Engineer: This site offers a largely hydrophobic strand with exposed backbone groups, flanked by helices and charged side chains. How does a binder satisfy those hydrogen bonds and cover the greasy surface too? The target is a lactate/malate dehydrogenase N-terminal domain-containing protein from rosids.

The target sequence is: MCSQEEETKSWKKLINIAVSGAAGMISNHLLFKLAAGEVFGPDQPIALKLLGSERSFQALEGVAMELEDSLFPLLREVSIGIDPYDVFQDVEWALLIGAKP

The starting minibinder, 81 residues long, is: GSEYIDENERAEILRRFPPKASIHIDVRLVKDEEGGVRIIKGVINIEKKGSSKYESVSDEEMKRIRDNLSRALLEVLKELQ

A model of the two together, with the target as the first chain:
């Protein structure tokens, strides 16, 4: 496979990314771009830790299922939490999407 | 409850659990009469946090991620309009 010579599959270390505002309109599109490697790079595996609420949990579950069904090679895990102290506890990047009117 | 973190709680969490960096995206939205969304403003701010737990982010990596994120966000905003 000649295209493989510069692309030995040497993934970078997995990074955990916490996302607040994850059920919002911006996030519904941006999460897929993260999973596709458009932000952190095509060789950077990520795990997404999504902050939801009781009200948004079901909608966020739907987004997480779509992310998983898309089979992005870089997206190694998607999880949802409602306690920000759990979601943000052990992450390398915090993505804070604010949309208060 | 809310999936958004207010400013004071955000500062507390980031102080207690400092990441490599935090990315703040602030977008202002308005609904039109047909229930569509019109985006008035989008701002990206990225702050290095200097965590002792993680490798620091180089200036080159910060620039790359900011550029990529700006491009991705612009594309999202176009799709929403």
């Amino acid at each position: 496979m000649c295209s493989q010579e510069e692309e030995t599959k040497s993934w970078k270390k997995l990074i955990n990314i916490a996302v607040s505002g994850a059920a919002g309109m911006i996030s519904n599109h941006l999460l897929f771009k993260l999973a596709a490697g458009e932000v952190f790079g095509p060789d950077q595996p990520i795990a997404l830790k999504l902050l939801g609420s009781e009200r948004s949990f079901q909608a966020l579950e739907g987004v997480a299922m779509e992310l998983e069904d898309s089979l992005f090679p870089l997206l190694r895990e998607v999880s949802i939490g409602i306690d920000p102290y759990d979601v943000f506890q052990d992450v390398e990047w915090a993505l804070l999407i604010g949309a208060k009117p | 409850g809310s999936e958004y973190i207010d400013e004071n709680e955000r500062a507390e969490i980031l102080r207690r659990f400092p990441p490599k960096a935090s990315i703040h995206i602030d977008v202002r939205l308005v609904k039109d009469e047909e229930g569509g969304v019109r985006i008035i403003k989008g701002v990206i701010n990225i702050e290095k946090k200097g965590s002792s737990k993680y490798e620091s982010v180089s200036d080159e990596e910060m620039k790359r991620i900011r550029d990529n994120l700006s491009r991705a966000l612009l594309e999202v905003l176009k799709e929403l309009q």

Analyst: In the model, the binder's first strand pairs with the target's strand, with a binder helix packed on either side. Every structure and binding effect here comes from computation, not experiment.

Engineer: Binder R10 touches target L96, while A21 pairs with target E92 and A94 and touches W93. Should R10L+A21S go into affinity maturation?

Analyst: No; it seems to undermine binding badly. L10 adds target F88 and S21 keeps alanine's contacts, though binder I5 loses F88. A hydroxyl beside the tryptophan may be costly, but neither swap is isolated.

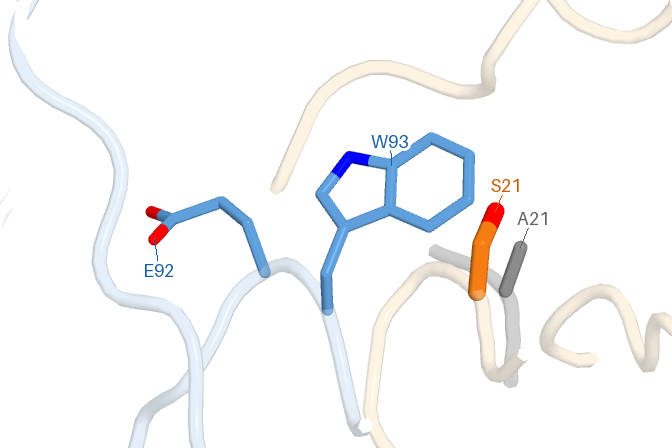
A21S near target E92 and W93, with the old side chain gray, the new one orange and target residues blue. These views use one predicted model apiece and draw its polar contacts as dashes; the discussion ignores those that don't recur across predictions.

Engineer: Binder Y4 rests on target G21, I97 and G98; strand residue I23 packs against target W93 and L95. Hypothetically, would Y4F+I23Y make binding worse or better?

Analyst: Worse, by prediction. The pose shifts, F4 moves to target R55, and Y23 pairs with target E92 and A94 instead of A94 and L96. The ring may be too bulky for the original pairing.

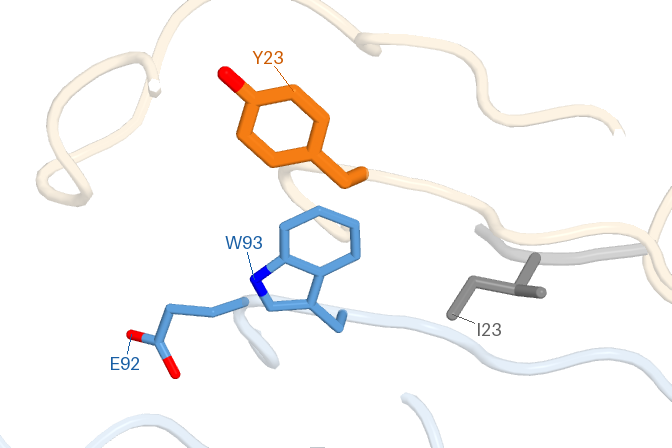
I23Y near target E92 and W93, with the old binder overlaid on the new pose.

Engineer: Binder D6 has no steady contact, I13 covers target P84, Y85 and F88, K20 pairs with target E92, and I23 meets W93 and L95. Can you tell me whether D6N+I13V+K20G+I23R improves or worsens binding?

Analyst: It greatly worsens predicted binding. The pose moves and none of the new residues holds a contact. Arginine probably suits that hydrophobic spot poorly, though the other swaps may contribute.

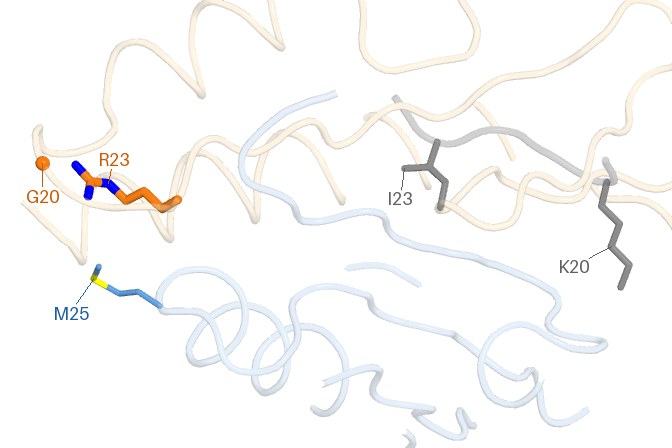
I23R and K20G with target M25, the old binder overlaid on the new pose.

Engineer: Binder P19 touches target V91, E92 and W93, I23 meets W93 and L95, D26 grazes G98, and E75 forms a salt bridge with K33. Is binding worse or better with P19V+I23L+D26I+E75M?

Analyst: Worse, in the model. L23 keeps isoleucine's contacts and I26 reaches target K100, but V19 barely engages and M75 cannot make the salt bridge. Those losses plausibly outweigh the gain.

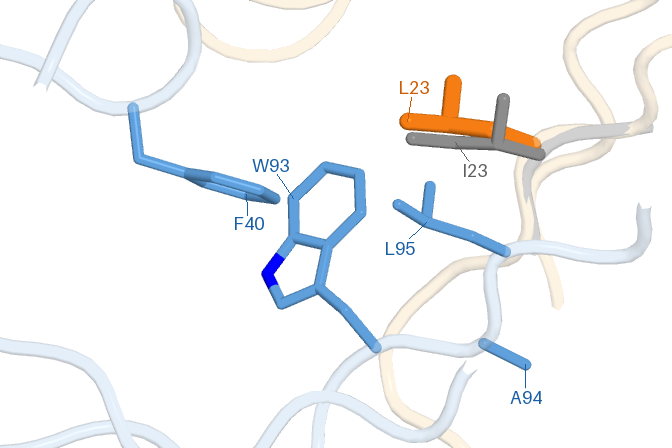
I23L among target F40, W93, A94 and L95.

Engineer: On the binder's second helix, L69 touches target L30 and V39, while E79 touches target H29 and bridges to K33. Choose a label for L69H+E79G: beneficial, detrimental or neutral.

Analyst: Strongly detrimental, as computed. H69 keeps only target V39, and G79 holds nothing. Histidine is probably too polar here, and glycine both removes a charge pair and tends to loosen helices.

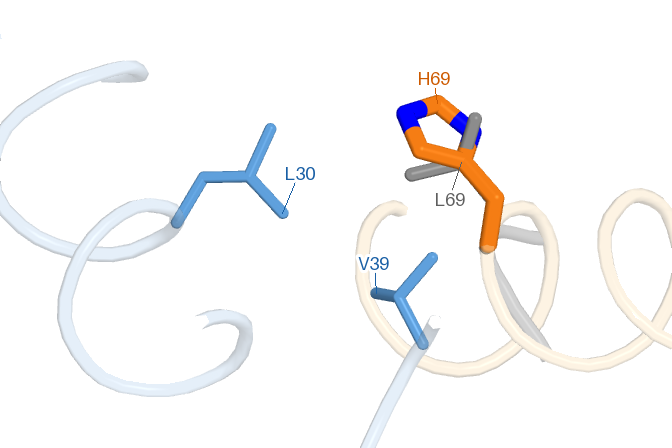
L69H beside target L30 and V39.

Engineer: Binder E3 hydrogen-bonds through its backbone to target G21 and touches G52. R16 grazes target Y85, K20 pairs with target E92, and K48 has no steady partner. Suppose someone swapped in E3G+R16K+K20R+K48P. Would that be an upgrade?

Analyst: Yes, a predicted upgrade, and it becomes the working design. G3 keeps its backbone bond, K16 packs on target Y85, R20 adds a salt bridge to target E92, and P48 stays out of contact. Binder G1 and S2 gain hydrogen bonds to target S53, S56 and A22. Glycine may let the terminus settle, but the credit cannot be divided.

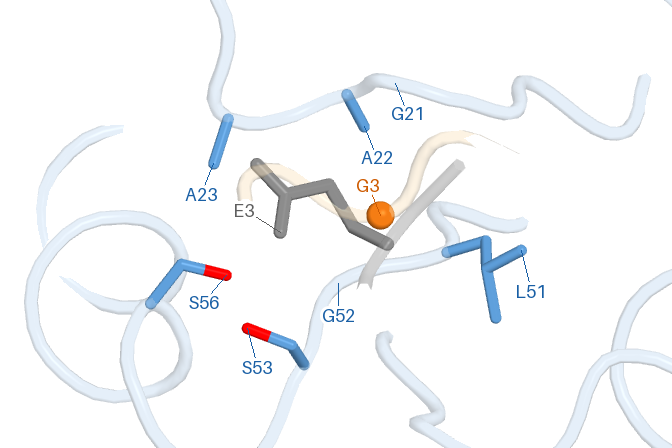
E3G near target G21, A22, A23, L51, G52, S53 and S56.

Engineer: In that design, binder D26 touches target K100, Y54 contacts V91 and E92, V76 nestles among I26, H29, L30 and K33, and L77 grazes I26. Should D26E+Y54H+V76A+L77Q go forward?

Analyst: No; it seems to weaken binding. H54 preserves tyrosine's contacts, but E26 barely engages, Q77 loses touch, and A76 reaches only target H29. Alanine probably underfills that space.

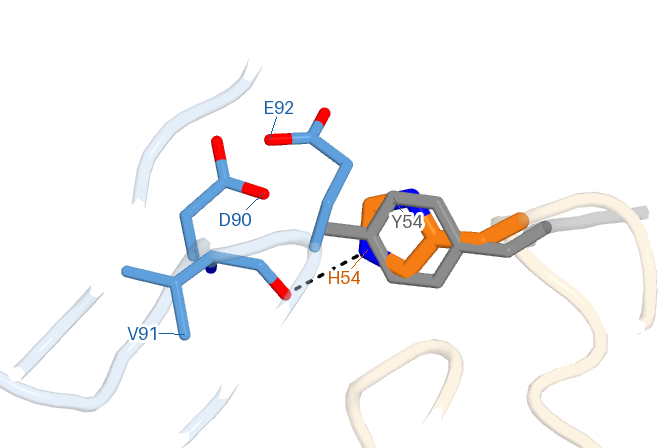
Y54H beside target D90, V91 and E92.

Engineer: Binder P19 now lies on target W93 and A94, and Y54 hydrogen-bonds to target V91's backbone. Would P19F+Y54N make binding worse or better?

Analyst: Worse, the model says. F19 contacts target V91, E92 and A94 but leaves W93, and N54 has no steady partner. Asparagine may be too short, and the loop may miss proline's rigidity.

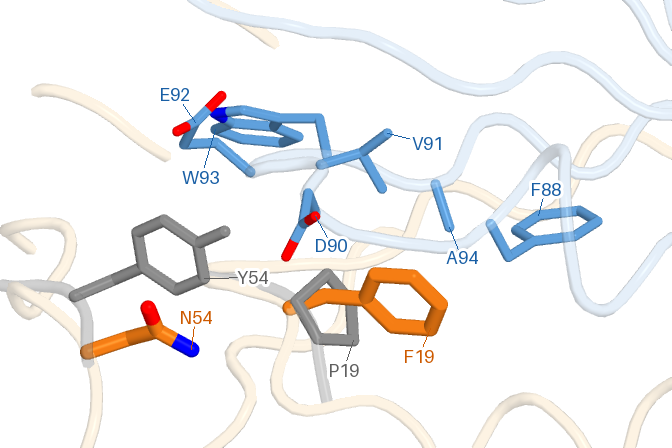
P19F and Y54N near target F88 and D90 through A94.

Engineer: Binder I23 and I25 pair along target A94 to G98. R64 bonds to target F40's backbone near the like-charged K12, and V76 sits against target I26, H29, L30 and K33. Does I23G+I25R+R64E+V76I improve or worsen binding?

Analyst: It worsens predicted binding sharply. I76 keeps valine's partners, but G23, R25 and E64 all disengage and the pose shifts. Stripping the strand's hydrophobic side chains is the likeliest cause.

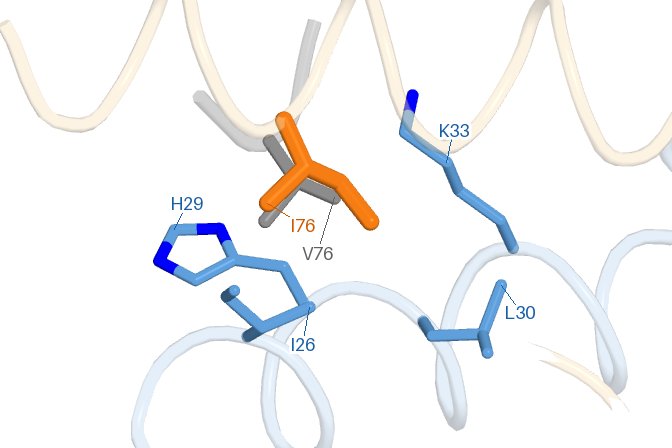
V76I among target I26, H29, L30 and K33.

Engineer: Binder R10 touches target L96, and R20 holds target E92 by backbone bond and salt bridge. Is binding worse or better with R10M+R20T?

Analyst: Neither; the prediction is about unchanged, so the working design stays. M10 adds target F88, while T20 keeps only the backbone bond. Either the salt bridge matters little or the added packing offsets it.

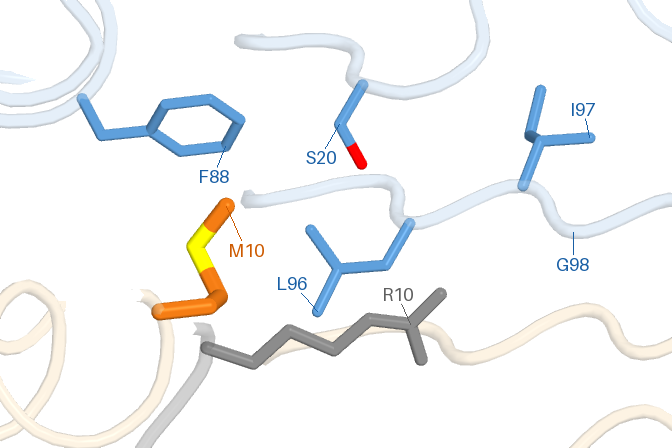
R10M near target S20, F88, L96, I97 and G98.

Engineer: Binder E7 grazes target K100, F17 covers Y85, F88 and Q89, R20 bridges to E92, and I25 packs on L95 and I97. Which label fits E7K+F17L+R20E+I25M?

Analyst: Predicted detrimental, by a wide margin. K7 and E20 hold nothing, L17 keeps only target F88, and M25 pairs with target A94 and L96 rather than L96 and G98. That slipped pairing, lost aromatic coverage and repulsion from target E92 could all contribute.

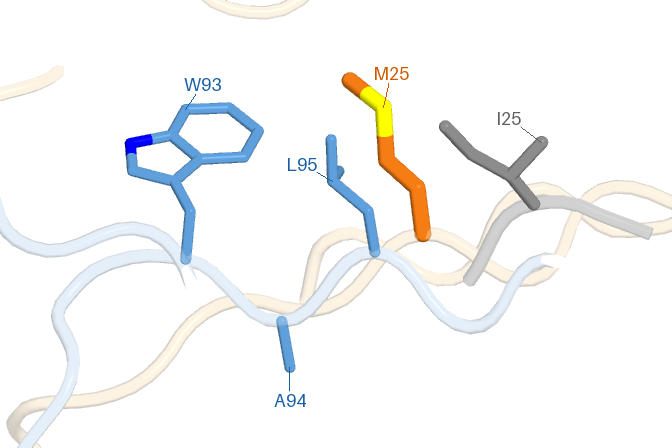
I25M near target W93, A94 and L95, with the old binder overlaid on the new pose.

Engineer: Binder I25 packs on target L95 and I97, and V27 touches target I26 while pairing with G98 and K100. Would I25V+V27L be an upgrade?

Analyst: Yes, a computed upgrade, and the new working design. The backbone bonds survive. V25 gives up target L95, L27 adds target A99, and binder L73 reaches target L30. Shifting hydrophobic bulk along the strand may improve the fit.

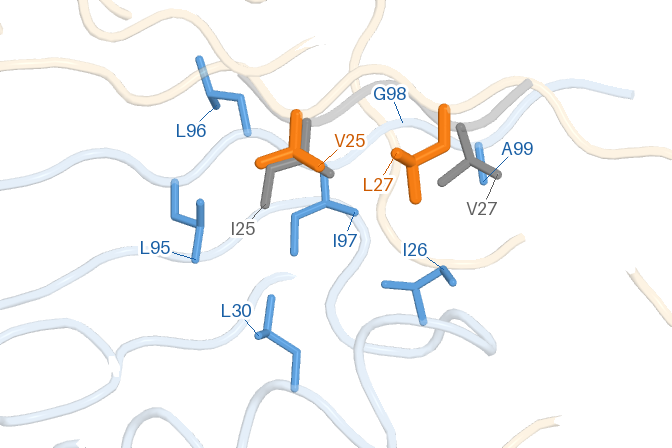
I25V and V27L near target I26, L30 and L95 through A99.

Engineer: Here binder P19 rests on target W93, and K78 has no steady contact. Should P19F+K78R go into affinity maturation?

Analyst: No; it seems to undermine binding. R78 stays unengaged. F19 reaches target F88, V91, E92 and A94 but leaves W93, while binder I5 loses target P84, F88 and L96. The ring may disturb neighboring packing.

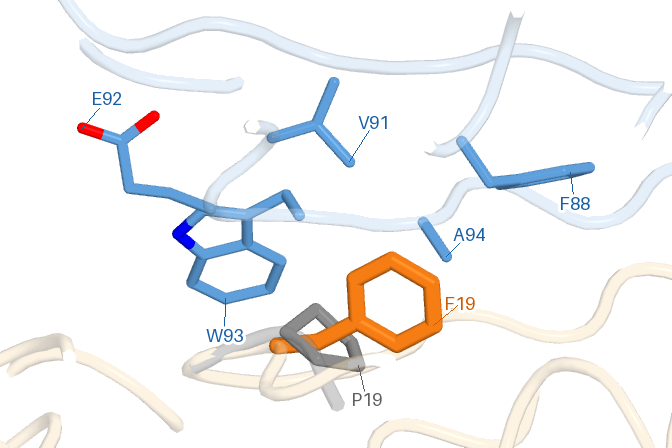
P19F near target F88 and V91 through A94.

Engineer: Binder I23 packs on target W93 and L95, and R28 skims target K100 and P101. Hypothetically, is I23T+R28M worse or better?

Analyst: Much worse, by prediction. T23 keeps the same partners and M28 still skims K100, so the local contacts explain little. Threonine may bury a hydroxyl unfavorably; elsewhere, binder I5 loses packing and R20 its salt bridge.

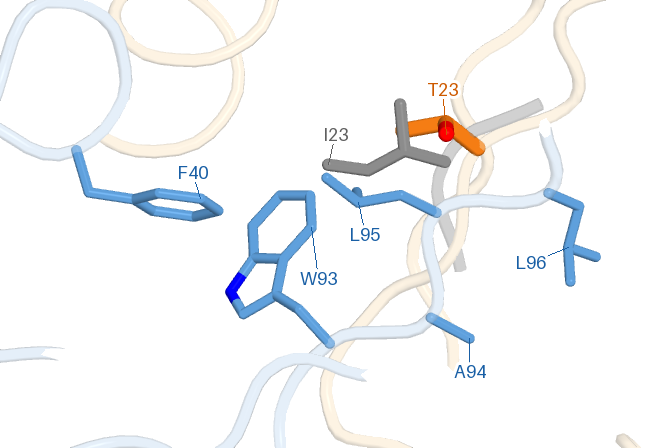
I23T among target F40 and W93 through L96.

Engineer: Binder I46 grazes target W93, Y54 contacts V91 and E92, L69 touches L30 and V39, and L80 covers M25 and H29. Does I46V+Y54E+L69Q+L80I improve or worsen binding?

Analyst: It worsens modelled binding greatly. V46 packs on target W93, I80 trades target H29 for I26, and E54 abandons its partners for target K13. Q69 loses target L30, as histidine did, suggesting this position needs a nonpolar side chain.

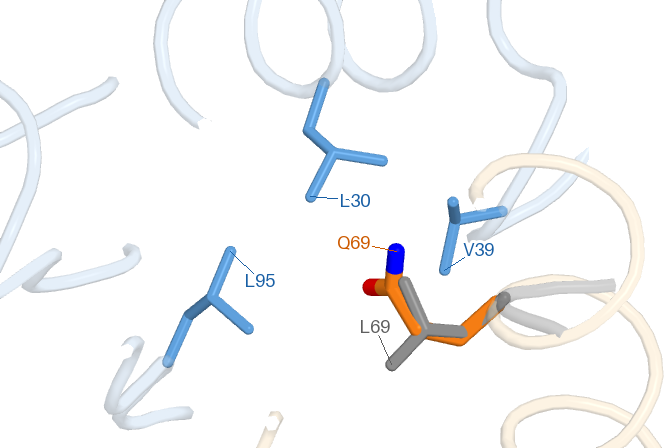
L69Q near target L30, V39 and L95.

Engineer: Binder G36 has no steady contact, and A72 touches target K33. Is binding worse or better with G36R+A72V?

Analyst: Neither; predicted binding is about the same, and the swaps are not kept. R36 stays unengaged. V72 adds target E38 and V39, perhaps offset by binder V76 losing target L30.

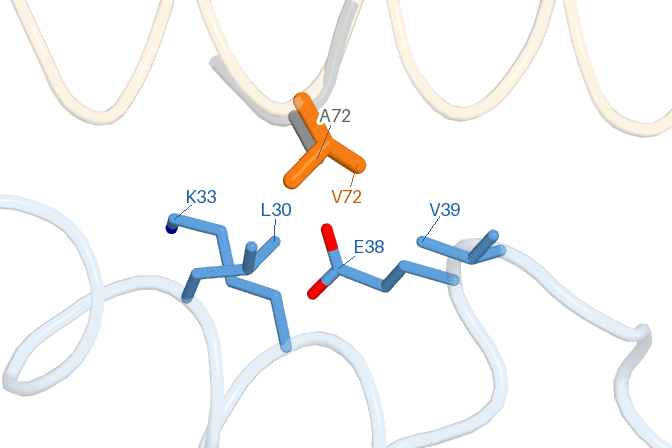
A72V near target L30, K33, E38 and V39.

Engineer: Which candidate is best overall?

Analyst: The working design carrying E3G+R16K+K20R+K48P+I25V+V27L, which has a confidently modelled interface and better predicted binding than the start.

Its sequence is: GSGYIDENERAEILRKFPPRASIHVDLRLVKDEEGGVRIIKGVINIEPKGSSKYESVSDEEMKRIRDNLSRALLEVLKELQ

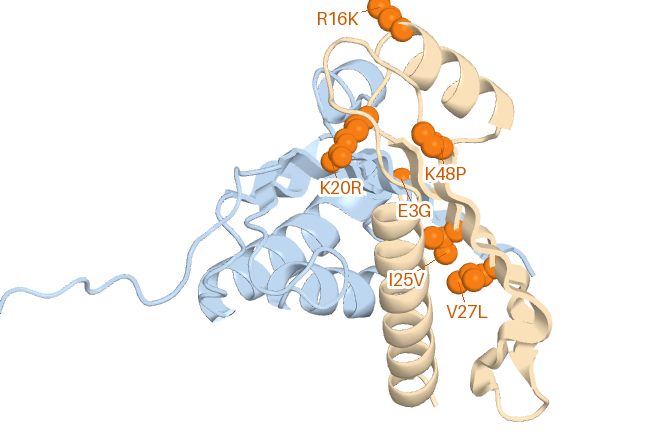
The final complex, with the target pale blue, the binder pale orange and changed side chains as orange spheres.

Engineer: So what does this target want?

Analyst: The predictions favor a binder strand paired along target E92 to K100, with nonpolar side chains: alanine at 21, isoleucine at 23, and valine at 25 together with leucine at 27. Binder I5, I13 and F17 cover the patch around target F88, while L69 and V76 pack against target L30, with acidic E75 and E79 beside target K33. They also favor keeping binder P19 and Y54, and a flexible, hydrogen-bonding N-terminus.

Because the swaps come in groups, single-position lessons remain inferences. The predictions argue against polar or charged residues at binder 21, 23, 25 and 69, aromatic rings at 19 and 23, shrinking 76, and any change that shifts the strand pairing.